# Questions put to a nanobody on an RNase-regulator domain

The surface covered here combines one face of a helix with the strands beside it, and it offers greasy, aromatic and acidic side chains close together. It belongs to the regulator of ribonuclease activity B domain-containing protein from Halarcobacter, and the binder is a nanobody (VHH). Everything below, structures and outcomes alike, was computed by a prediction model; no experiment has tested it.

Target sequence: MEKNIKKFFNETAKENNLNLNNKLSWGFYFSHKQSDNLQEAKNLLDPNRYSSSEIIFENKTYYLCVEEISVHNVDSLYNRCKEFQTLAEKLHINSFDGFDVEEIAVS

Starting nanobody sequence: DVQLVESGGGSVQAGGSLRLSCAASGKTSRIYMMGWFRQAPGKEREGVAAGNKLSGDTYYADSVKGRFTVSLDNAENTVYLQMNSLKPEDTALYYCAAGRIVNGRFDHPFLYKYWGQGTQVTVSS

Modelled complex:
Amino acid sequence: MEKNIKKFFNETAKENNLNLNNKLSWGFYFSHKQSDNLQEAKNLLDPNRYSSSEIIFENKTYYLCVEEISVHNVDSLYNRCKEFQTLAEKLHINSFDGFDVEEIAVS
Amino acid sequence: DVQLVESGGGSVQAGGSLRLSCAASGKTSRIYMMGWFRQAPGKEREGVAAGNKLSGDTYYADSVKGRFTVSLDNAENTVYLQMNSLKPEDTALYYCAAGRIVNGRFDHPFLYKYWGQGTQVTVSS
């Protein structure tokens, strides 16, 4: 996990339109065969930290999609991912599916 | 944007081999996973094989392990699927997929943002 996060930051530093020193929209994903365990995880999320969370059903699998609008570095992102991995284990969720990042829409 | 173009599909007798390729073009710098899904008529789309660009790890569905080999050419932004010992049950529309999620499951279609149009593989007995 940490090794891949380090590589992600190194690869992403080459992106002209994405500045990792800015607030960005970080997405974190869980998957499970049933919605109940994901709803429990959703209910435990700190509403002051996460800007949105949504449960989606697709192709016989449920996904919890969590958005954090913040700045991350290697250490903080690793700690966030480790926190979510631990949450998935505690609630018997089939998988914590990692993260992505997007620019925040400018309007 | 990212475009995926598959090639290499076709018809073959059982026991035969095919090699699929898929080239990615456009803004490929944030693609971290490339892989293959397949869908037979009346069935759900299922994950076949994928590669992680960051780790170099490869993943396979149990039904294809030992018969199929996925490989990545990072310089060409291309993923390949070598399919050996083909069976009639491998008949499906094969899709190339690319995703931006780091450390995701290889076999969950939701985790892939970009999709090809598909290439047909038909295996006759």
């Amino acid at each position: 996990m940490e090794k891949n996060i380090k590589k992600f930051f190194n690869e992403t530093a080459k992106e002209n339109n994405l500045n990792l020193n800015n607030k960005l929209s970080w997405g974190f994903y869980f998957s499970h065969k049933q919605s109940d365990n994901l709803q429990e995880a959703k209910n435990l999320l700190d509403p002051n930290r996460y800007s949105s969370s949504e449960i989606i059903f697709e192709n016989k699998t449920y996904y919890l999609c969590v958005e954090e609008i913040s700045v991350h570095n290697v250490d903080s992102l690793y700690n966030r991912c480790k926190e979510f991995q631990t949450l998935a284990e505690k609630l018997h969720i089939n998988s914590f599916d990692g993260f992505d990042v997007e620019e925040i829409a400018v309007s | 944007d990212v475009q995926l173009v598959e090639s290499g599909g076709g018809s073959v007798q059982a026991g035969g081999s095919l090699r699929l390729s898929c080239a990615a073009s456009g803004k490929t710098s944030r693609i971290y996973m490339m892989g293959w899904f397949r869908q037979a008529p009346g069935k759900e789309r299922e994950g076949v094989a994928a590669g992680n660009k960051l780790s170099g790890d490869t993943y396979y569905a149990d039904s294809v392990k030992g018969r199929f080999t996925v490989s990545l050419d990072n310089a060409e932004n291309t993923v390949y699927l070598q399919m050996n010992s083909l069976k009639p049950e491998d008949t499906a529309l094969y899709y190339c997929a690319a995703g931006r999620i780091v450390n995701g499951r290889f076999d969950h279609p939701f985790l892939y943002k970009y999709w090809g149009q598909g290439t047909q593989v038909t295996v006759s007995s």

Residues are numbered sequentially along each chain. In the starting model, the binder's CDR3 does most of the touching. Its F110 sits among the target's Y29, I56, E58, Y63 and C65, while its V102 pairs backbone to backbone with the target's F99. From CDR1, Y32 reaches the helix at F8 and T12; from CDR2, L54 lies against K7, F8 and E11. Each mutant below is compared with the parent sequence, meaning the best design so far.

## 1. M33→L / I101→V

Q: In CDR1, M33 has no lasting contact with the target. In CDR3, I101 lies against the target's Y29, G98 and D100. What happens when both are exchanged for other hydrophobic residues?

A: Predicted binding is improved, and both edits enter the parent sequence. L33 still makes no steady contact, while V101 keeps its neighbours and adds F99. The slimmer valine may fit closer to the strand, though the pair was not separated.

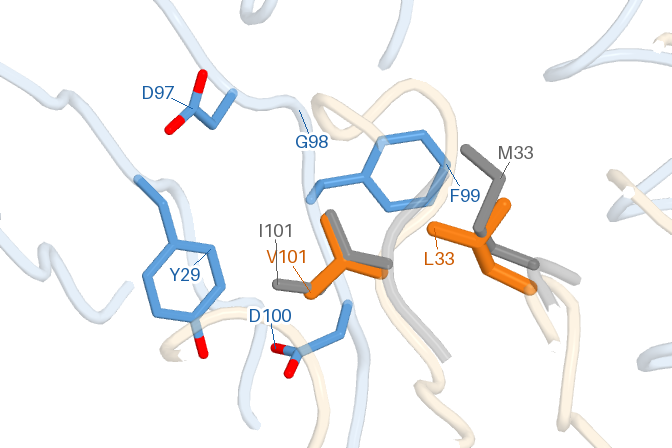
Close-up of I101→V and M33→L with the target's Y29, D97, G98, F99 and D100; the old side chains are gray, the new ones orange and the target's residues blue. Here and below, any dashes link polar atoms that lie close in one sampled model; the text counts only contacts that most of the models share.

## 2. R100→Y / P109→V

Q: Two CDR3 residues at the margin are edited. R100 only grazes the target's F99 and D100, and P109 has equally light contact with N59 and Y63. Does a tyrosine at one and a valine at the other help?

A: The mutant ranks far lower in silico, so the parent sequence stands. Yet Y100 touches the target much as arginine did, V109 now rests on N59, and backbone hydrogen bonds appear from R45 to N59 and from G104 to D97. The contacts do not explain the drop.

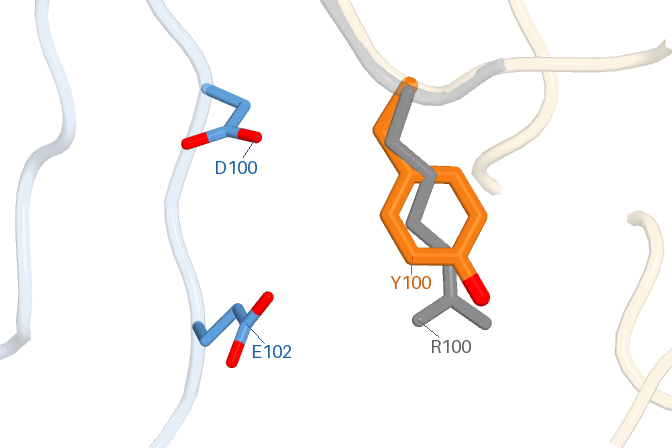
Close-up of R100→Y with the target's D100 and E102.

## 3. S55→Y / F110→M

Q: S55 in CDR2 lightly touches the target's N4 and K7. F110 in CDR3 fills the space between Y29, I56, E58, Y63 and C65. How does the interface take a larger residue at 55 and a flexible one at 110?

A: It comes out far behind in the prediction, and neither edit is kept. Y55 gains contact with N4 and K7 and a hydrogen bond to the backbone of N4. M110, however, no longer reaches E58 or C65. Methionine probably fills this site less well than a flat aromatic ring, although the edits were tested only together.

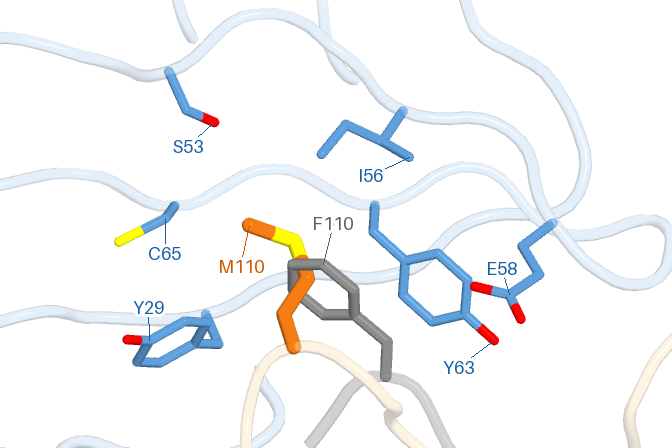
Close-up of F110→M with the target's Y29, S53, I56, E58, Y63 and C65.

## 4. L111→Y

Q: L111, late in CDR3, makes greasy contact with the target's Y29 and D97. What does a tyrosine do in its place?

A: The mutant outperforms the parent sequence in silico, and Y111 is carried forward. The new ring touches Y29, Y63 and D97 and forms a hydrogen bond with D97. Some contacts elsewhere are lost, including E44 against K60. The likely gain is a side chain that is both aromatic and polar, beside an acidic residue.

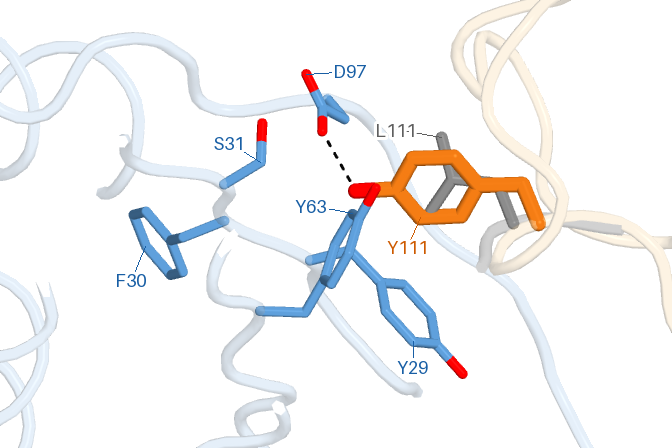
Close-up of L111→Y with the target's Y29, F30, S31, Y63 and D97.

## 5. V102→P / R105→K / F110→G

Q: Three CDR3 residues change at once. V102 pairs through its backbone with the target's F99, R105 forms a salt bridge with D97, and F110 sits among Y29, I56, E58 and Y63. Can the loop absorb all three edits?

A: Predicted binding is much weaker, and the parent sequence is unchanged. The model no longer places the binder reliably, so no new contacts can be read. Glycine has no side chain to fill the space left by F110, which may contribute, but the three effects cannot be told apart.

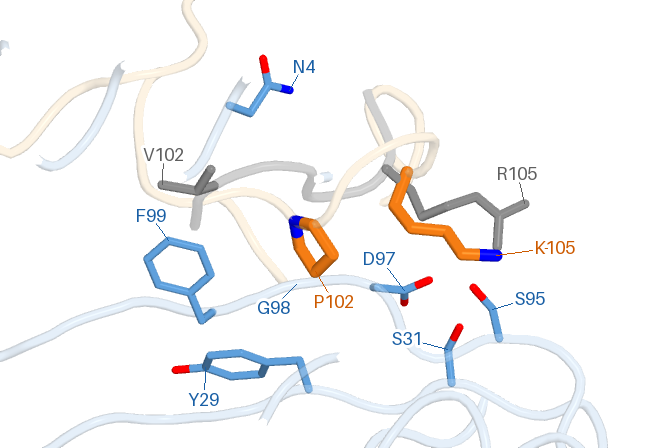
Close-up of V102→P and R105→K, with the mutant laid onto the earlier design's pose, and the target's N4, Y29, S31, S95, D97, G98 and F99.

## 6. R100→T

Q: In the current parent sequence, R100 forms a salt bridge with the target's E102. What is that charge worth if a small threonine replaces it?

A: Predicted binding is essentially unchanged, and the parent sequence keeps its arginine. T100 only skims F99 and D100. V102 gains contact with F8, while Y32 loses F8 and L54 loses E11. The salt bridge seems to add little here.

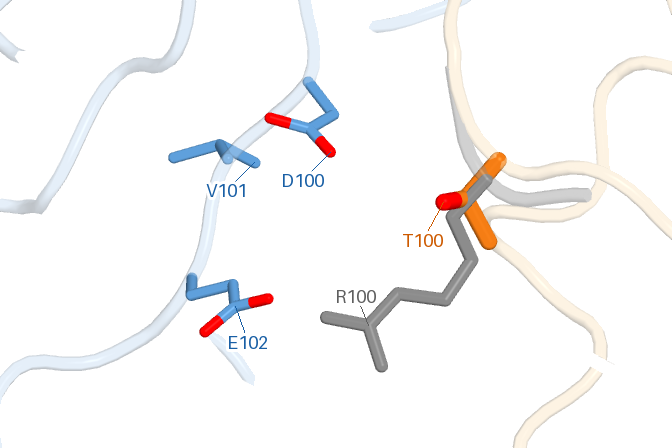
Close-up of R100→T with the target's D100, V101 and E102.

## 7. S29→D / V102→T / G104→R

Q: S29 in CDR1 touches the target's E15 and N17, with a hydrogen bond to N17. V102 is paired with F99, and G104 passes close to D97. What follows from an acid at 29, a polar residue at 102 and a long basic one at 104?

A: This mutant ranks far lower, and nothing is carried over. Its predicted placement is too uncertain to give contacts. An aspartate near E15 would bring like charges together, one possible cost among three untested separately.

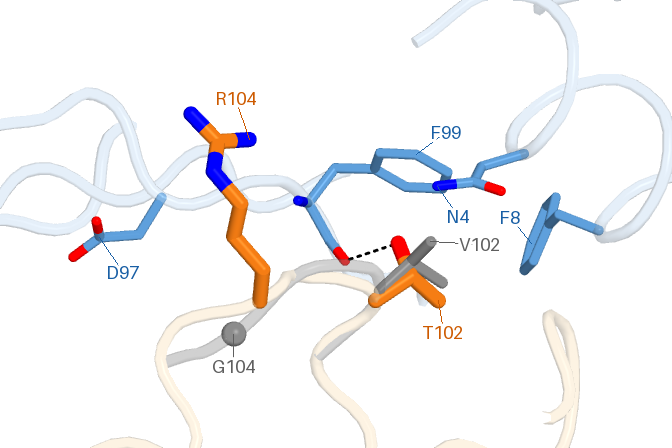
Close-up of V102→T and G104→R with the target's N4, F8, D97 and F99.

## 8. R30→T / S55→K / Y111→F

Q: R30 bridges to the target's E102 and hydrogen-bonds to the backbone of the target's V101. S55 grazes N4 and K7, and Y111 holds D97 by a hydrogen bond. How does the design fare with all three edited?

A: It underperforms the parent sequence by a wide margin in silico, so all three edits are dropped. Again the pose is unreliable and shows no dependable contacts. Threonine cannot replace arginine's charge, which may be part of the loss, but the edits are not isolated.

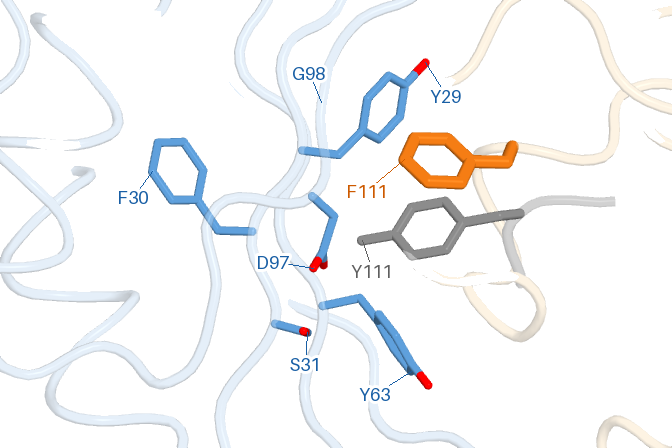
Close-up of Y111→F with the target's Y29, F30, S31, Y63, D97 and G98.

## 9. R105→P / Y111→F

Q: Both residues engage the target's D97, R105 by a salt bridge and Y111 by a hydrogen bond. What remains if each keeps some bulk but loses its polar group?

A: Predicted binding is reduced, and the parent sequence stays. P105 still touches D97, and F111 still lies against Y29, Y63 and D97, but both polar links to D97 are gone. That shared loss is a plausible cause; this mutant cannot say which link matters more.

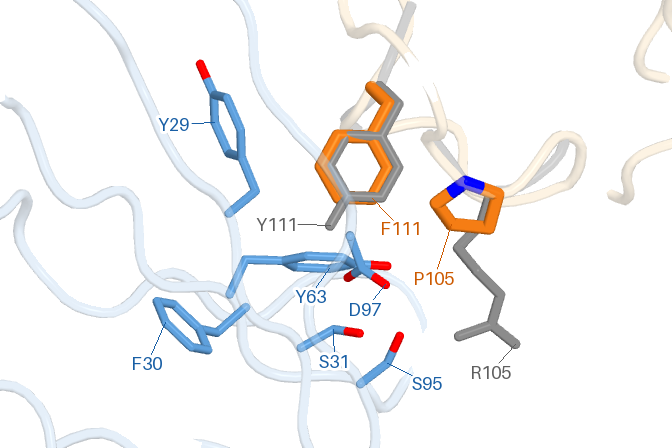
Close-up of Y111→F and R105→P with the target's Y29, F30, S31, Y63, S95 and D97.

## 10. L54→Q / N103→L / Y111→I

Q: L54 lies on the target's K7, F8 and E11, N103 hydrogen-bonds to N4 and touches M1, and Y111 spans Y29, Y63 and D97. Does swapping their polar and greasy character work?

A: The mutant comes out far behind, and the parent sequence is kept. Q54 holds only K7, L103 touches M1, N4 and F99, and I111 has no steady contact at all. Isoleucine lacks both the ring and the hydroxyl of tyrosine, a likely part of the loss.

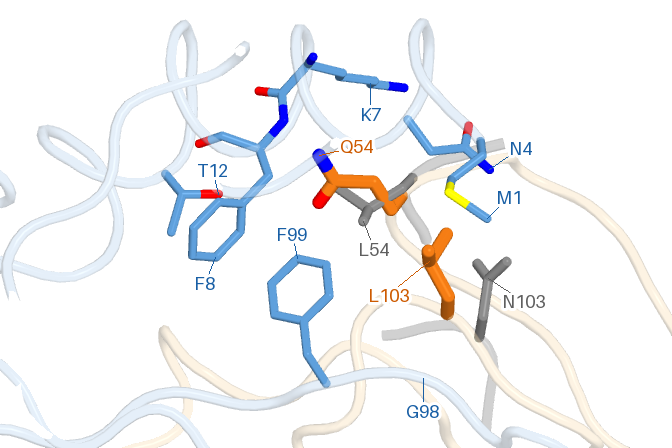
Close-up of L54→Q and N103→L with the target's M1, N4, K7, F8, T12, G98 and F99.

## 11. R100→T / N103→G / R105→P

Q: Here CDR3 gives up three polar side chains: R100, bridged to the target's E102; N103, bonded to N4 and touching M1; and R105, bridged to D97. Can the interface spare them?

A: Predicted binding is stronger, and all three edits join the parent sequence. T100 and G103 touch the target only lightly, while P105 still rests on D97. In CDR1, S29 gains a hydrogen bond and R30 a salt bridge, both with E15. These gains do not clearly outweigh the losses; a stiffer loop with proline is one possible reason.

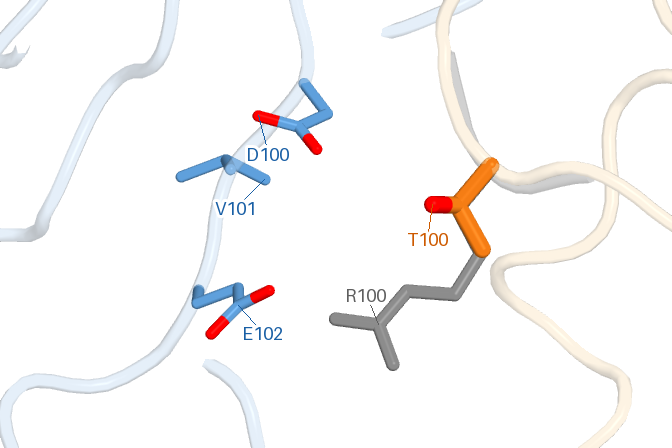
Close-up of R100→T with the target's D100, V101 and E102.

## 12. L54→W / Y111→V

Q: L54 lies against the target's K7 and F8, and Y111 holds Y29, Y63 and D97. What if the first grows and the second shrinks?

A: The mutant ranks lower, and the parent sequence stands. W54 covers the same two residues as leucine, whereas V111 merely brushes D97. Y32 also loses F8 and T12. Losing the aromatic, polar side chain at 111 is the likelier problem, though not proven by a paired edit.

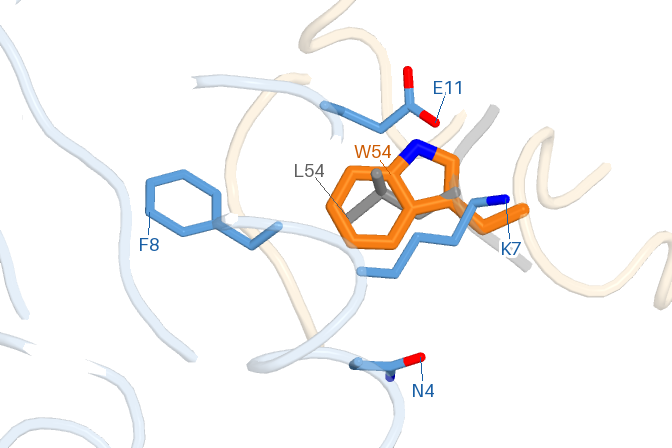
Close-up of L54→W with the target's N4, K7, F8 and E11.

## 13. R30→K / Y32→E / V101→K

Q: R30 bridges to the target's E15 and touches L18, Y32 contacts F8 and T12, and V101 lies along Y29, G98, F99 and D100. How do three charged replacements behave?

A: Predicted binding is weaker, and none is adopted. K30 has only slight contact with N16, E32 keeps T12 but leaves F8, and K101 retains Y29 and hydrogen-bonds to the backbone of D97. A charged lysine probably suits the greasy contacts at 101 less well than valine, but the edits came together.

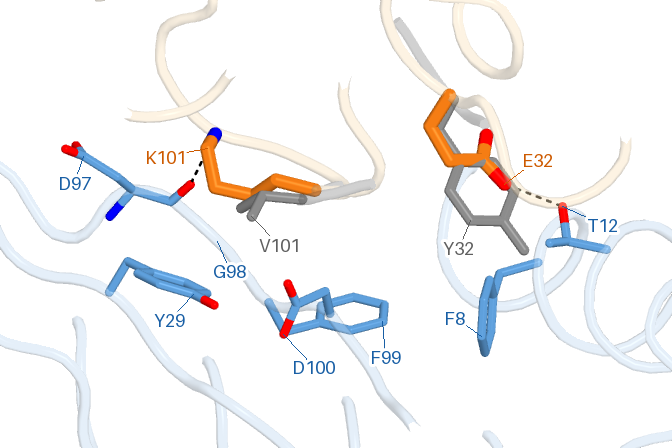
Close-up of V101→K and Y32→E with the target's F8, T12, Y29, D97, G98, F99 and D100.

## 14. Y32→W

Q: Y32 touches the target's F8 and hydrogen-bonds to T12. Is a larger aromatic residue any different?

A: Barely: predicted binding stays level, and the parent sequence keeps tyrosine. W32 lies against F8 and E11 but gives up the bond to T12. Nearby, S29 turns from E15 to N17, and R30 loses its bridge to E15. The wider ring's added contact may offset the lost polar one.

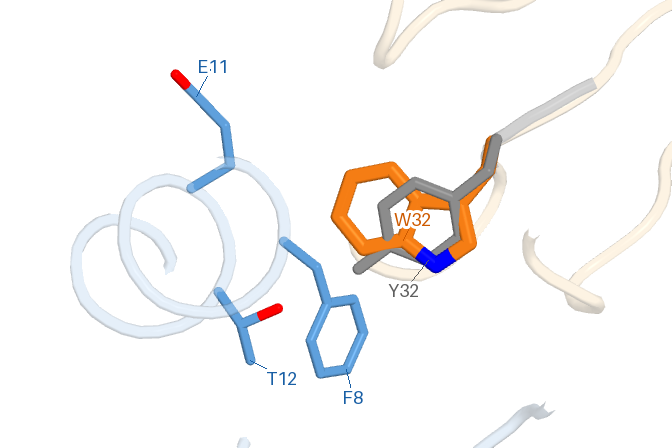
Close-up of Y32→W with the target's F8, E11 and T12.

## 15. Y111→W

Q: Y111 touches the target's Y29, Y63 and D97 and hydrogen-bonds to D97. Would a bigger ring serve as well?

A: The prediction puts this mutant far behind, and Y111 remains. W111 touches the same three residues but has no hydrogen bond to D97. V101 also drops F99, and R30 loses its bridge to E15. Tryptophan's extra bulk, without tyrosine's hydroxyl, seems a poor match.

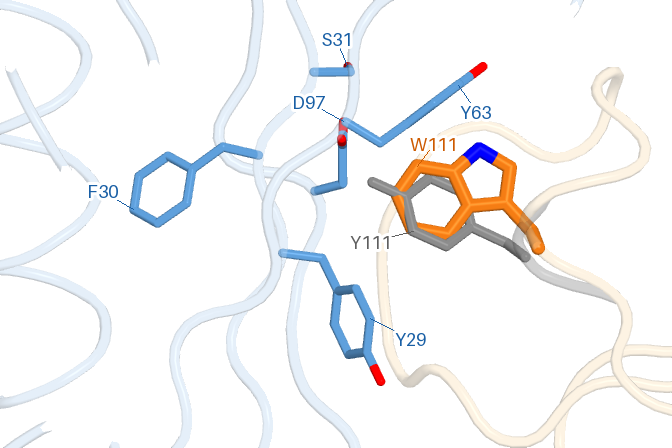
Close-up of Y111→W with the target's Y29, F30, S31, Y63 and D97.

## 16. Y32→K / G104→A

Q: Y32 contacts the target's F8 and T12, and G104 passes close to D97. What do a lysine and an alanine bring?

A: The mutant ranks higher, and both edits enter the parent sequence. K32 still lies on F8, and A104 pairs backbone to backbone with D97. E44 bridges to K60 and T100 bonds to D100, while S29 and R30 lose their polar links to E15. The pairing at 104 may help, but the edits' shares are unknown.

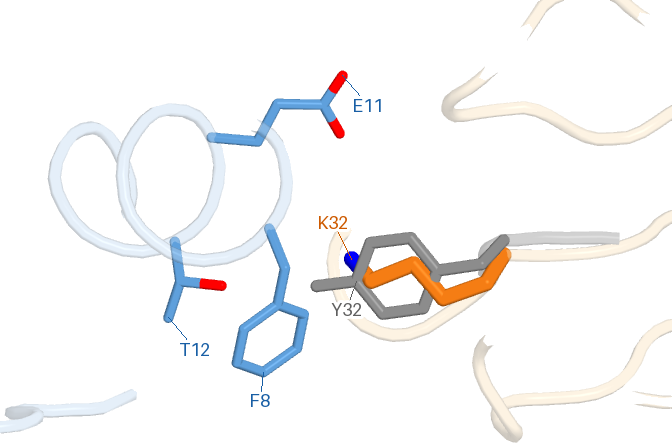
Close-up of Y32→K with the target's F8, E11 and T12.

## 17. L54→F / Y111→V

Q: L54 touches the target's F8 and E11, and Y111 again spans Y29, Y63 and D97. Can an aromatic residue at 54 make up for a small one at 111?

A: Predicted binding is far weaker, and the parent sequence is retained. F54 does well on paper, touching K7, F8 and E11 with a backbone hydrogen bond to K7. V111, though, has no steady contact. Valine is probably too small and too greasy to replace tyrosine there.

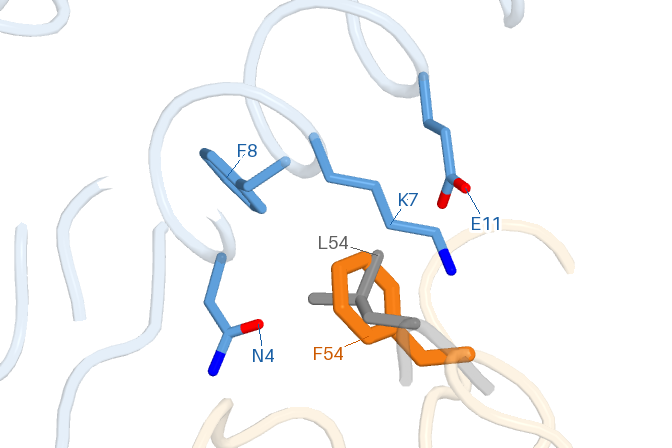
Close-up of L54→F with the target's N4, K7, F8 and E11.

## 18. K32→D / P105→R

Q: K32 lies on the target's F8 and P105 on D97. What if the first becomes acidic and the second basic?

A: The mutant underperforms in silico, and neither edit is kept. D32 has no steady contact. R105 bridges to D97 and hydrogen-bonds to S95, but A104 loses its backbone pairing with D97 and E44 its bridge to K60. The short aspartate probably cannot cover F8 as lysine does, though the pair leaves this unproven.

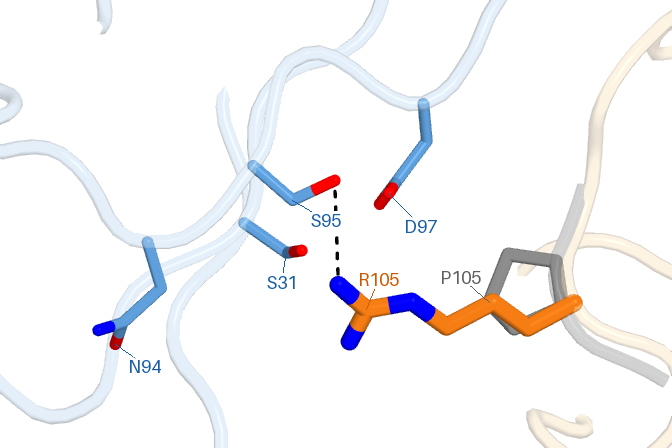
Close-up of P105→R with the target's S31, N94, S95 and D97.

## The best design and what this target wants

The best design is the mutant from question 16, which ranks far higher in silico than the start.

Final nanobody sequence: DVQLVESGGGSVQAGGSLRLSCAASGKTSRIKLMGWFRQAPGKEREGVAAGNKLSGDTYYADSVKGRFTVSLDNAENTVYLQMNSLKPEDTALYYCAAGTVVGAPFDHPFYYKYWGQGTQVTVSS

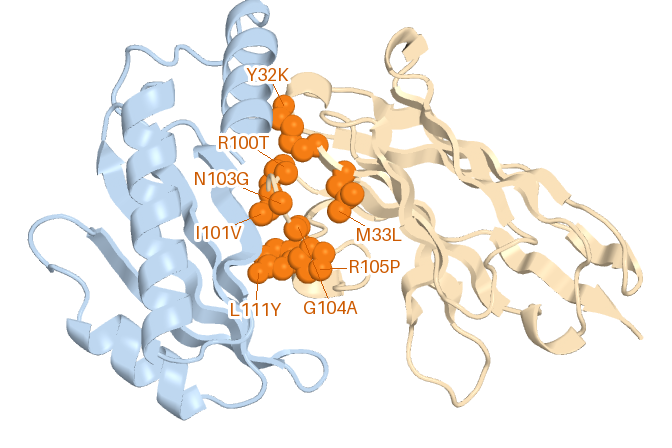
The whole final complex, with the target pale blue, the binder pale orange and the side chains that differ from the start shown as orange spheres.

The predictions favor a CDR3 that lies along the target's strands. The clearest lesson is at 111, which wants tyrosine: leucine ranks lower and tryptophan far lower in single-edit comparisons, and every mutant with phenylalanine, isoleucine or valine there also falls behind, though alongside other edits. An aromatic ring with a hydroxyl suits Y29, Y63 and D97.

At 110, keep phenylalanine among I56, E58, Y63 and C65; methionine and glycine both appear in much weaker mutants, never alone. Position 101 favors a compact greasy residue such as valine, and 102 is best left as valine, paired with F99.

Polar links are not all worth keeping. Threonine at 100 matches arginine when tested alone, and proline at 105 belongs to the best design despite losing a salt bridge with D97. At 104, alanine is favored in combination, while arginine appears only in a failed trio.

Against the helix, 32 accepts tyrosine, tryptophan or lysine over F8, but the acidic residues tried there came with lower rankings. Leucine at 54 remains the safe choice, since its replacements were never tested apart from changes at 111.